Engineer: Which surface of the target, a phage protein, does this minibinder cover?

The target sequence is MAREIGKQLDRLESLAYKVRTNQYLLDYLREWAETKCDLFRDDDPHMTDGEKIQDRLFLKDNFKKYMDILGQTSLDMIKFEADLMDVRQNIADQYFNKDGDDHE

The starting binder is MEVVYDSIYDDAGEFQKDVINKLKELKSSGEKVSVSARFVYDEDDNSEYLVVTIKYGDKEDIYRLRPKSILGKIIALQIFFYVFYIYLELFD

Analyst: It covers a largely hydrophobic helical face, with charged edges and a neighbouring loop, mainly using its second helix. All structures and binding effects here are computed rather than measured. Each mutant is built on and compared with the reference, the best design so far.

Engineer: Take binder edits I to V at position 74, Y to Q at 87 and D to E at 92. I74 touches target L26, S74 and M77, Y87 meets target F40, and D92 grazes target R56. Is this likely to hurt?

Analyst: Yes, predicted binding weakens, with no reliable pose. The smaller valine and glutamine may bury less hydrophobic surface.

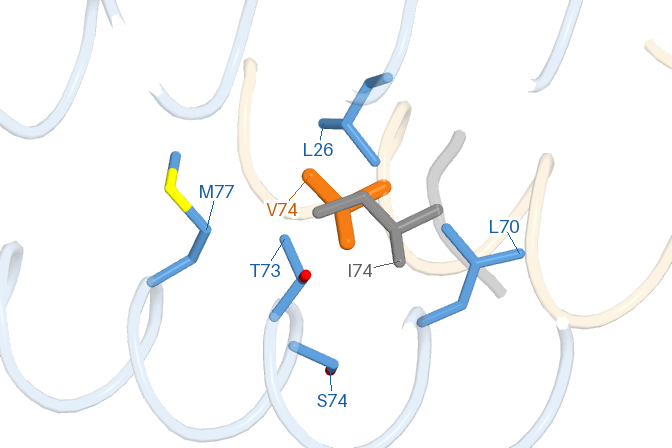
I to V at position 74 near target L26, S74 and M77, with the old side chain gray, the new orange and target residues blue. These views use one predicted model apiece and draw its polar contacts as dashes; a bond that most other predictions lack is treated as absent in the text.

Engineer: Consider Q to F at position 78 and Y to L at 85. Q78 hydrogen-bonds to target M67's backbone, and Y85 lies against target K60, K64 and M67. How does predicted affinity change?

Analyst: It falls. The new contacts are uncertain, but phenylalanine's side chain cannot make that hydrogen bond, which may contribute.

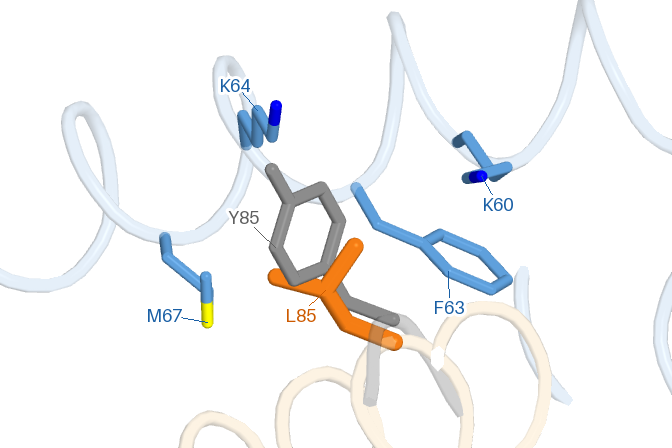
Y to L at position 85, near target K60, K64 and M67.

Engineer: Take F to S at position 39, F to H at 81 and E to Y at 89. F39 touches target R30 and E34, F81 nestles among target W32, F63 and Y66, and E89 salt-bridges target K60. Stronger or weaker?

Analyst: Far weaker in the prediction, with no dependable pose. Polar histidine probably suits that hydrophobic pocket poorly, and tyrosine lacks the bridging charge.

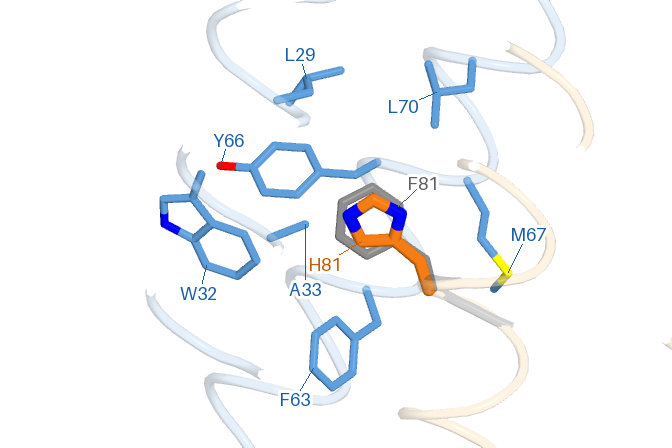
F to H at position 81, overlaid on the reference pose, among target W32, F63 and Y66.

Engineer: Would Y to W at position 82, L to Y at 88 and E to K at 89 hurt? On the target, Y82 touches M67, L88 touches F40, R56, K60 and F63, and E89 pairs with K60.

Analyst: Yes, they are predicted to. The placement is unclear, but the new lysine may repel target K60.

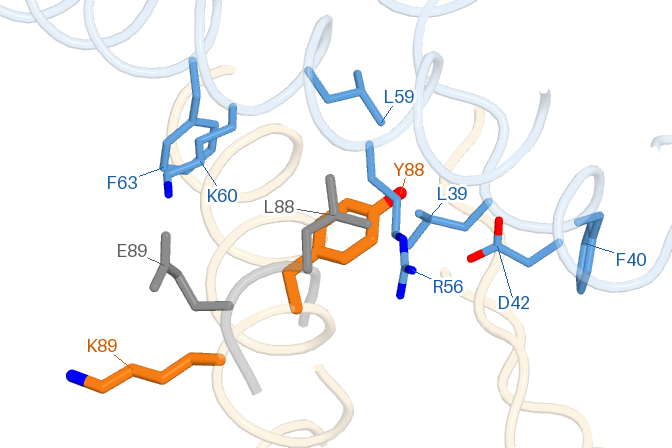
L to Y at position 88 and E to K at 89, near target F40 and K60.

Engineer: Describe the effect of F to L at position 39, E to A at 48 and F to W at 84. F39 rests on target R30, E48 salt-bridges it, and F84 touches target C37 and F63.

Analyst: Predicted affinity drops, and no clear pose emerges. Losing the salt bridge or crowding in tryptophan could be responsible.

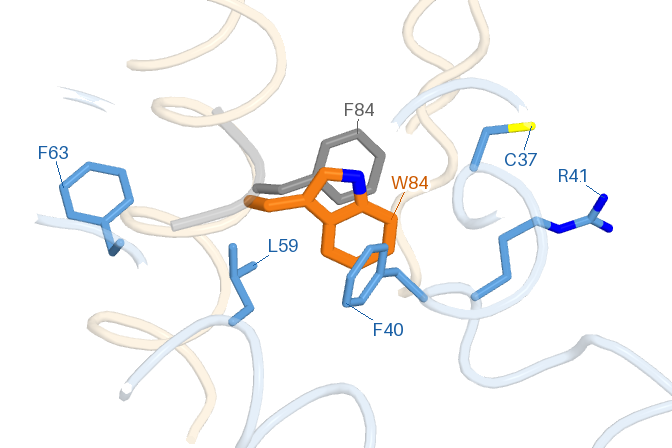
F to W at position 84, near target C37 and F63.

Engineer: With L to V at position 77 and Y to W at 87, is binding stronger or weaker? L77 touches target L29, R30 and L70, and Y87 meets target F40.

Analyst: Weaker, as modelled. The geometry is unresolved, though valine's shorter reach and lower helix propensity may matter.

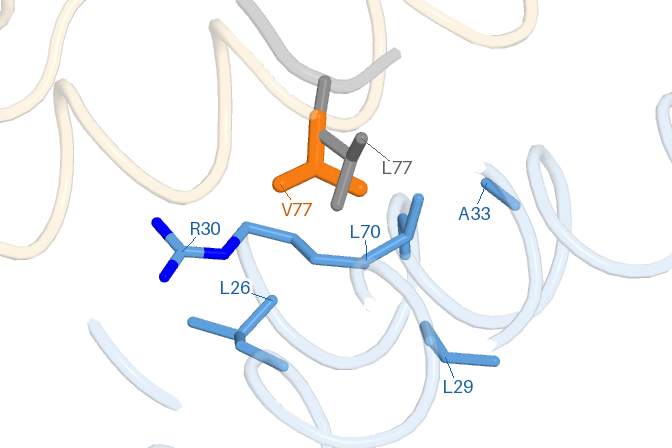
L to V at position 77, near target L29, R30 and L70.

Engineer: Are V to I at position 35 and Q to R at 78 likely to hurt? V35 has no steady contact, while Q78 bonds to target M67's backbone and touches target L70.

Analyst: No, they are predicted to help, and this mutant becomes the reference. R78 keeps both contacts and also lies against target M67, while I35 still has no steady partner. Arginine's longer chain plausibly adds packing, though neither edit is isolated.

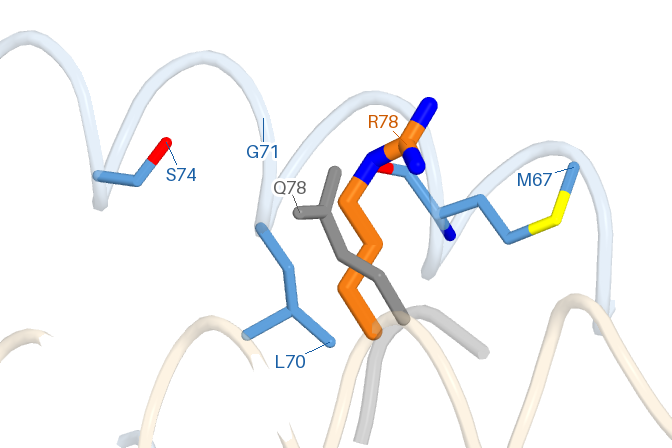
Q to R at position 78, near target M67 and L70.

Engineer: What follows from F to E at position 39, L to R at 88 and E to M at 89? On the target, F39 touches R30 and E34, L88 touches F40, K60 and F63, and E89 pairs with K60.

Analyst: Predicted affinity falls sharply, without a trustworthy pose. The new charges may be repelled by target E34 and K60.

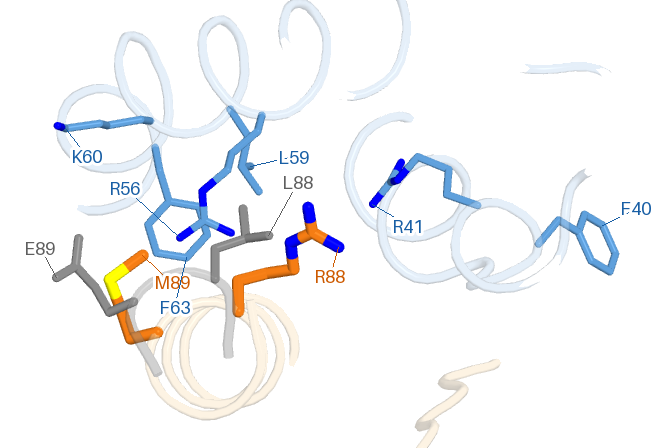
L to R at position 88 and E to M at 89, near target K60 and F63.

Engineer: Take F to Y at position 39, L to G at 77 and F to R at 84. On the target, F39 touches R30 and E34, L77 touches L29, R30 and L70, and F84 touches C37 and F63. Stronger or weaker?

Analyst: Much weaker, by prediction, and the pose is uncertain. Glycine probably loosens the helix, while arginine may force charge into a hydrophobic patch.

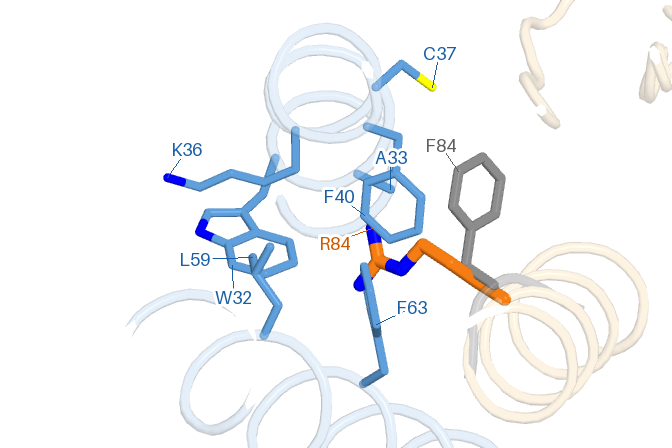
F to R at position 84, overlaid on the reference pose, near target C37 and F63.

Engineer: Would F to L at position 39, I to F at 74 and Y to F at 85 hurt? Their target partners include R30 and E34 for F39, L26, L70 and S74 for I74, and K60 and K64 for Y85.

Analyst: Yes, modelled binding weakens. L39 loses target E34, F74 trades target L70 and S74 for N22, and F85 keeps its partners. Binder R78 also loses its hydrogen bond, so the bulkier F74 may shift the helix.

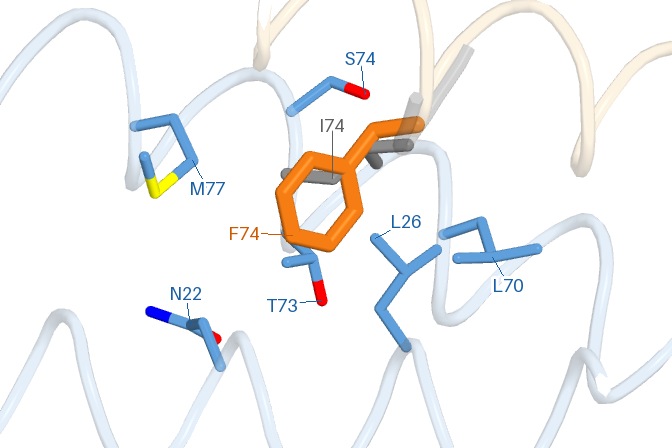
I to F at position 74, near target N22, L26 and M77.

Engineer: Describe the effect of R to Y at position 38, L to F at 71 and F to N at 80. R38 grazes target E34, L71 touches target S74 and I78, and F80 covers target A33 and C37.

Analyst: Predicted affinity rises, making this the reference. Y38 has no steady contact, F71 keeps the same partners, and N80 only brushes its own. Binder A37 gains a backbone-to-backbone hydrogen bond with target C37, and binder S36 meets target D38, although binder F39 and I74 lose some contacts. Perhaps the smaller N80 lets the strand approach the target loop.

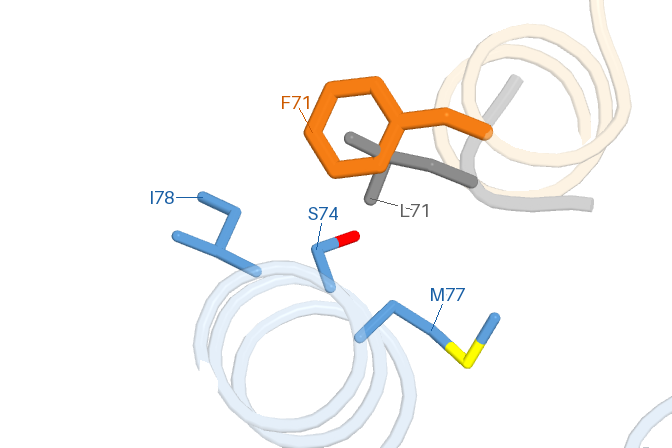
L to F at position 71, near target S74 and I78.

Engineer: Take F to K at position 39, F to I at 71 and E to Q at 89. F39 touches target R30, F71 touches target S74 and I78, and E89 pairs with target K60. Stronger or weaker?

Analyst: Far weaker, as computed, with no settled pose. Lysine may repel target R30, and glutamine cannot keep the salt bridge.

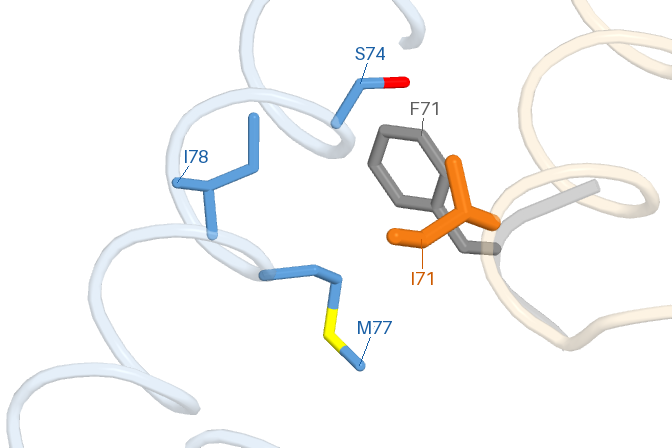
F to I at position 71, overlaid on the reference pose, near target S74 and I78.

Engineer: Would I to F at position 74, I to E at 75 and N to F at 80 hurt? I74 touches target L26, T73 and S74, I75 grazes target S74, and N80 brushes target A33 and C37.

Analyst: Yes, the predicted loss is large. F74 reaches target N22 and L70 but loses S74, E75 has no steady partner, and F80 covers target A33 and C37 again. These contacts don't explain so large a drop.

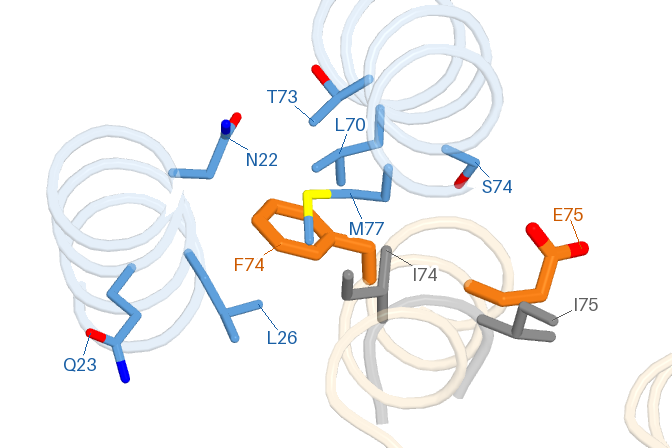
I to F at position 74 and I to E at 75, near target N22, L26 and S74.

Engineer: What comes of V to Y at position 33, S to E at 34 and F to M at 84? V33 and S34 skim the target loop around F40, and F84 touches target C37, L39 and F63.

Analyst: Predicted affinity falls steeply. The arrangement is uncertain, but larger residues may crowd the loop, and methionine may fill the ring's space poorly.

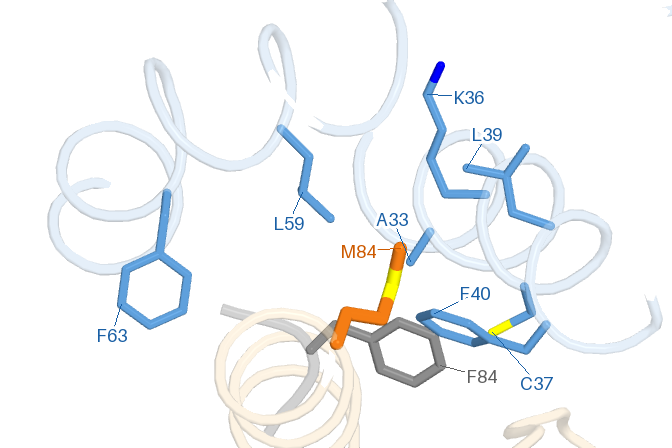
F to M at position 84, near target C37, L39 and F63.

Engineer: Take I to K at position 74, R to N at 78 and F to M at 81. I74 touches target L26, T73 and S74, R78 touches target M67 and L70, and F81 fills the aromatic pocket. Stronger or weaker?

Analyst: Much weaker is the prediction, with no reliable placement. All three edits plausibly erode the helix's hydrophobic packing.

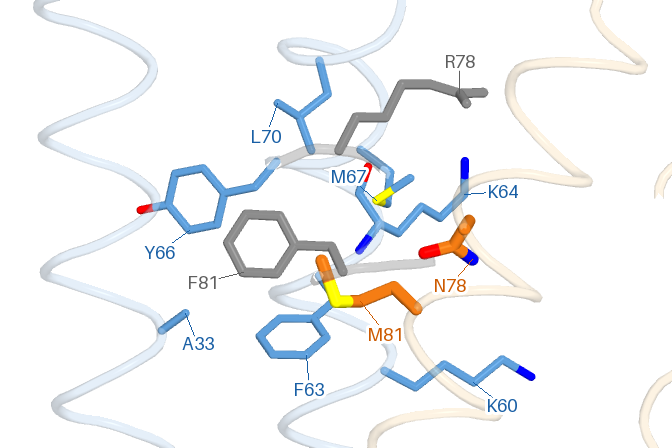
F to M at position 81 and R to N at 78, near target F63, M67 and L70.

Engineer: Would K to R at position 32, S to T at 34 and F to A at 39 hurt? K32 salt-bridges target D42, S34 skims the target loop, and F39 rests on target R30.

Analyst: Yes, predicted binding suffers greatly. R32 only grazes target D42, T34 has no steady contact, and A39 merely brushes target E34. Losing both the bridge and the ring's packing probably loosens this edge.

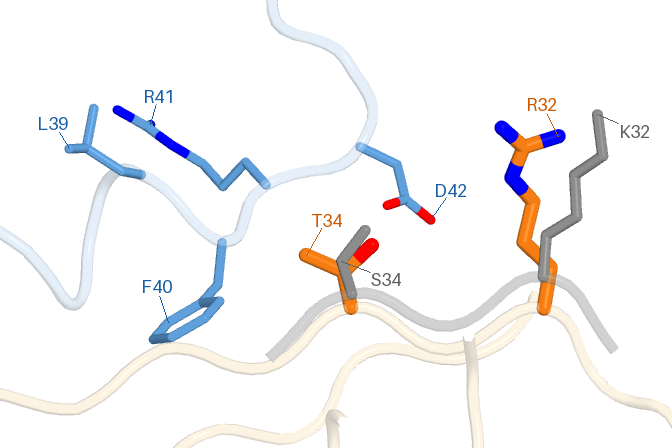
S to T at position 34 and K to R at 32, near target F40 and D42.

Engineer: Describe the effect of K to E at position 32, F to L at 81 and F to I at 84. K32 pairs with target D42, and both rings contact target F63 and its surroundings.

Analyst: Predicted affinity plunges, leaving the pose unresolved. Glutamate may repel target D42, and the smaller side chains likely underfill the core.

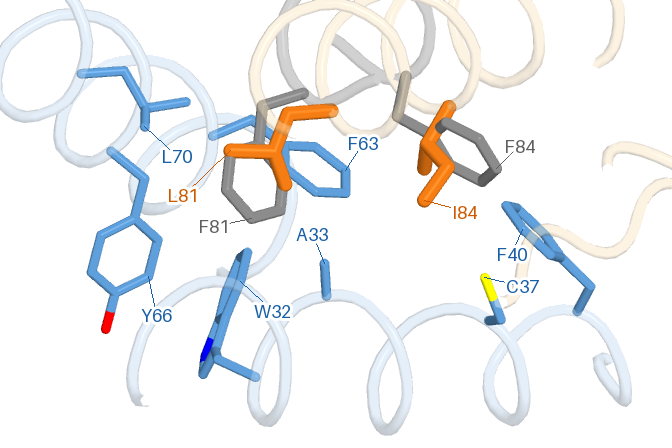
F to L at position 81 and F to I at 84, near target W32, C37 and F63.

Engineer: With S to L at position 34 and D to W at 92, is binding stronger or weaker? S34 skims target L39, F40 and R41, and D92 grazes target R56 and K60.

Analyst: Far weaker, as modelled, with no dependable pose. Such light contacts explain little, though added bulk may not fit.

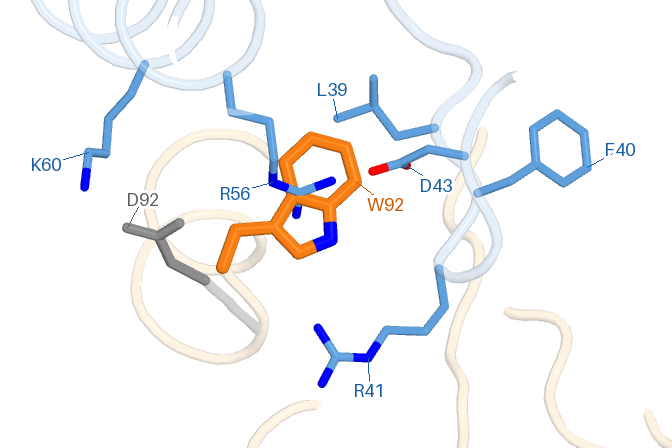
D to W at position 92, overlaid on the reference pose, near target R56 and K60.

Engineer: Would Y to F at position 63, I to L at 70 and F to L at 71 hurt? Binder Y63 has no steady contact, I70 grazes target Q23, and F71 touches target S74 and I78.

Analyst: No, predicted binding improves, and this becomes the reference. Binder L70 reaches target M77, L71 keeps only target S74, and binder F63 has no steady partner. Binder K73 and L77 gain target L26, and I74 regains target L70, suggesting a better-seated helix.

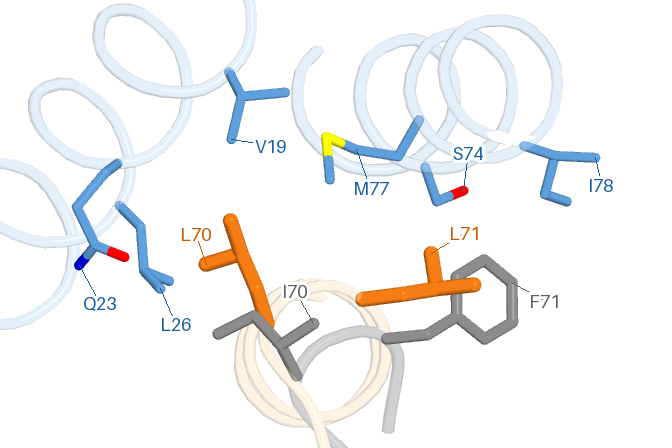
F to L at position 71 and I to L at 70, near target S74 and M77.

Engineer: Which design is best overall?

Analyst: That mutant, which is predicted to bind far better than the start. It carries I35, Y38, F63, L70, R78 and N80, with position 71 back to leucine.

Its sequence is MEVVYDSIYDDAGEFQKDVINKLKELKSSGEKVSISAYFVYDEDDNSEYLVVTIKYGDKEDIFRLRPKSLLGKIIALRINFYVFYIYLELFD

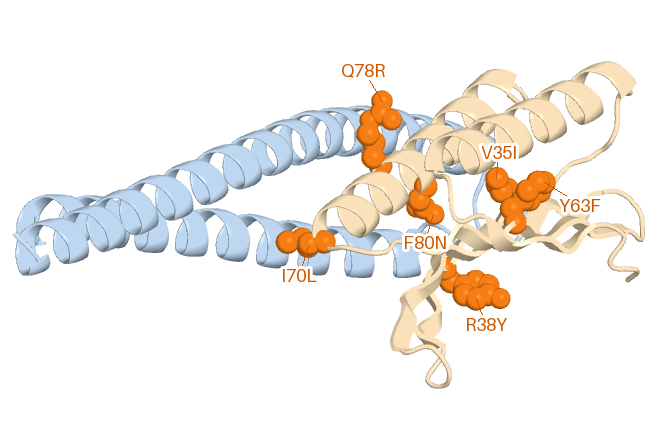
The final complex, with the target pale blue, the binder pale orange and side chains that differ from the start as orange spheres.

Engineer: What does this target want from a binder?

Analyst: The predictions favor a hydrophobic stripe on the binder's helix: aromatic F81 and F84 against target F63, flanked by aliphatic I74, L77 and L88, with R78 lying across target M67 and L70. At the edges, they favor F39 and E48 beside target R30, Y85 and E89 beside target K60, and a strand backbone bonded to target C37.

Because edits come in groups, individual preferences remain inferences. The predictions argue against shrinking or charging the stripe, placing a ring at binder position 74, enlarging binder S34, or setting like charges beside target R30, D42 or K60.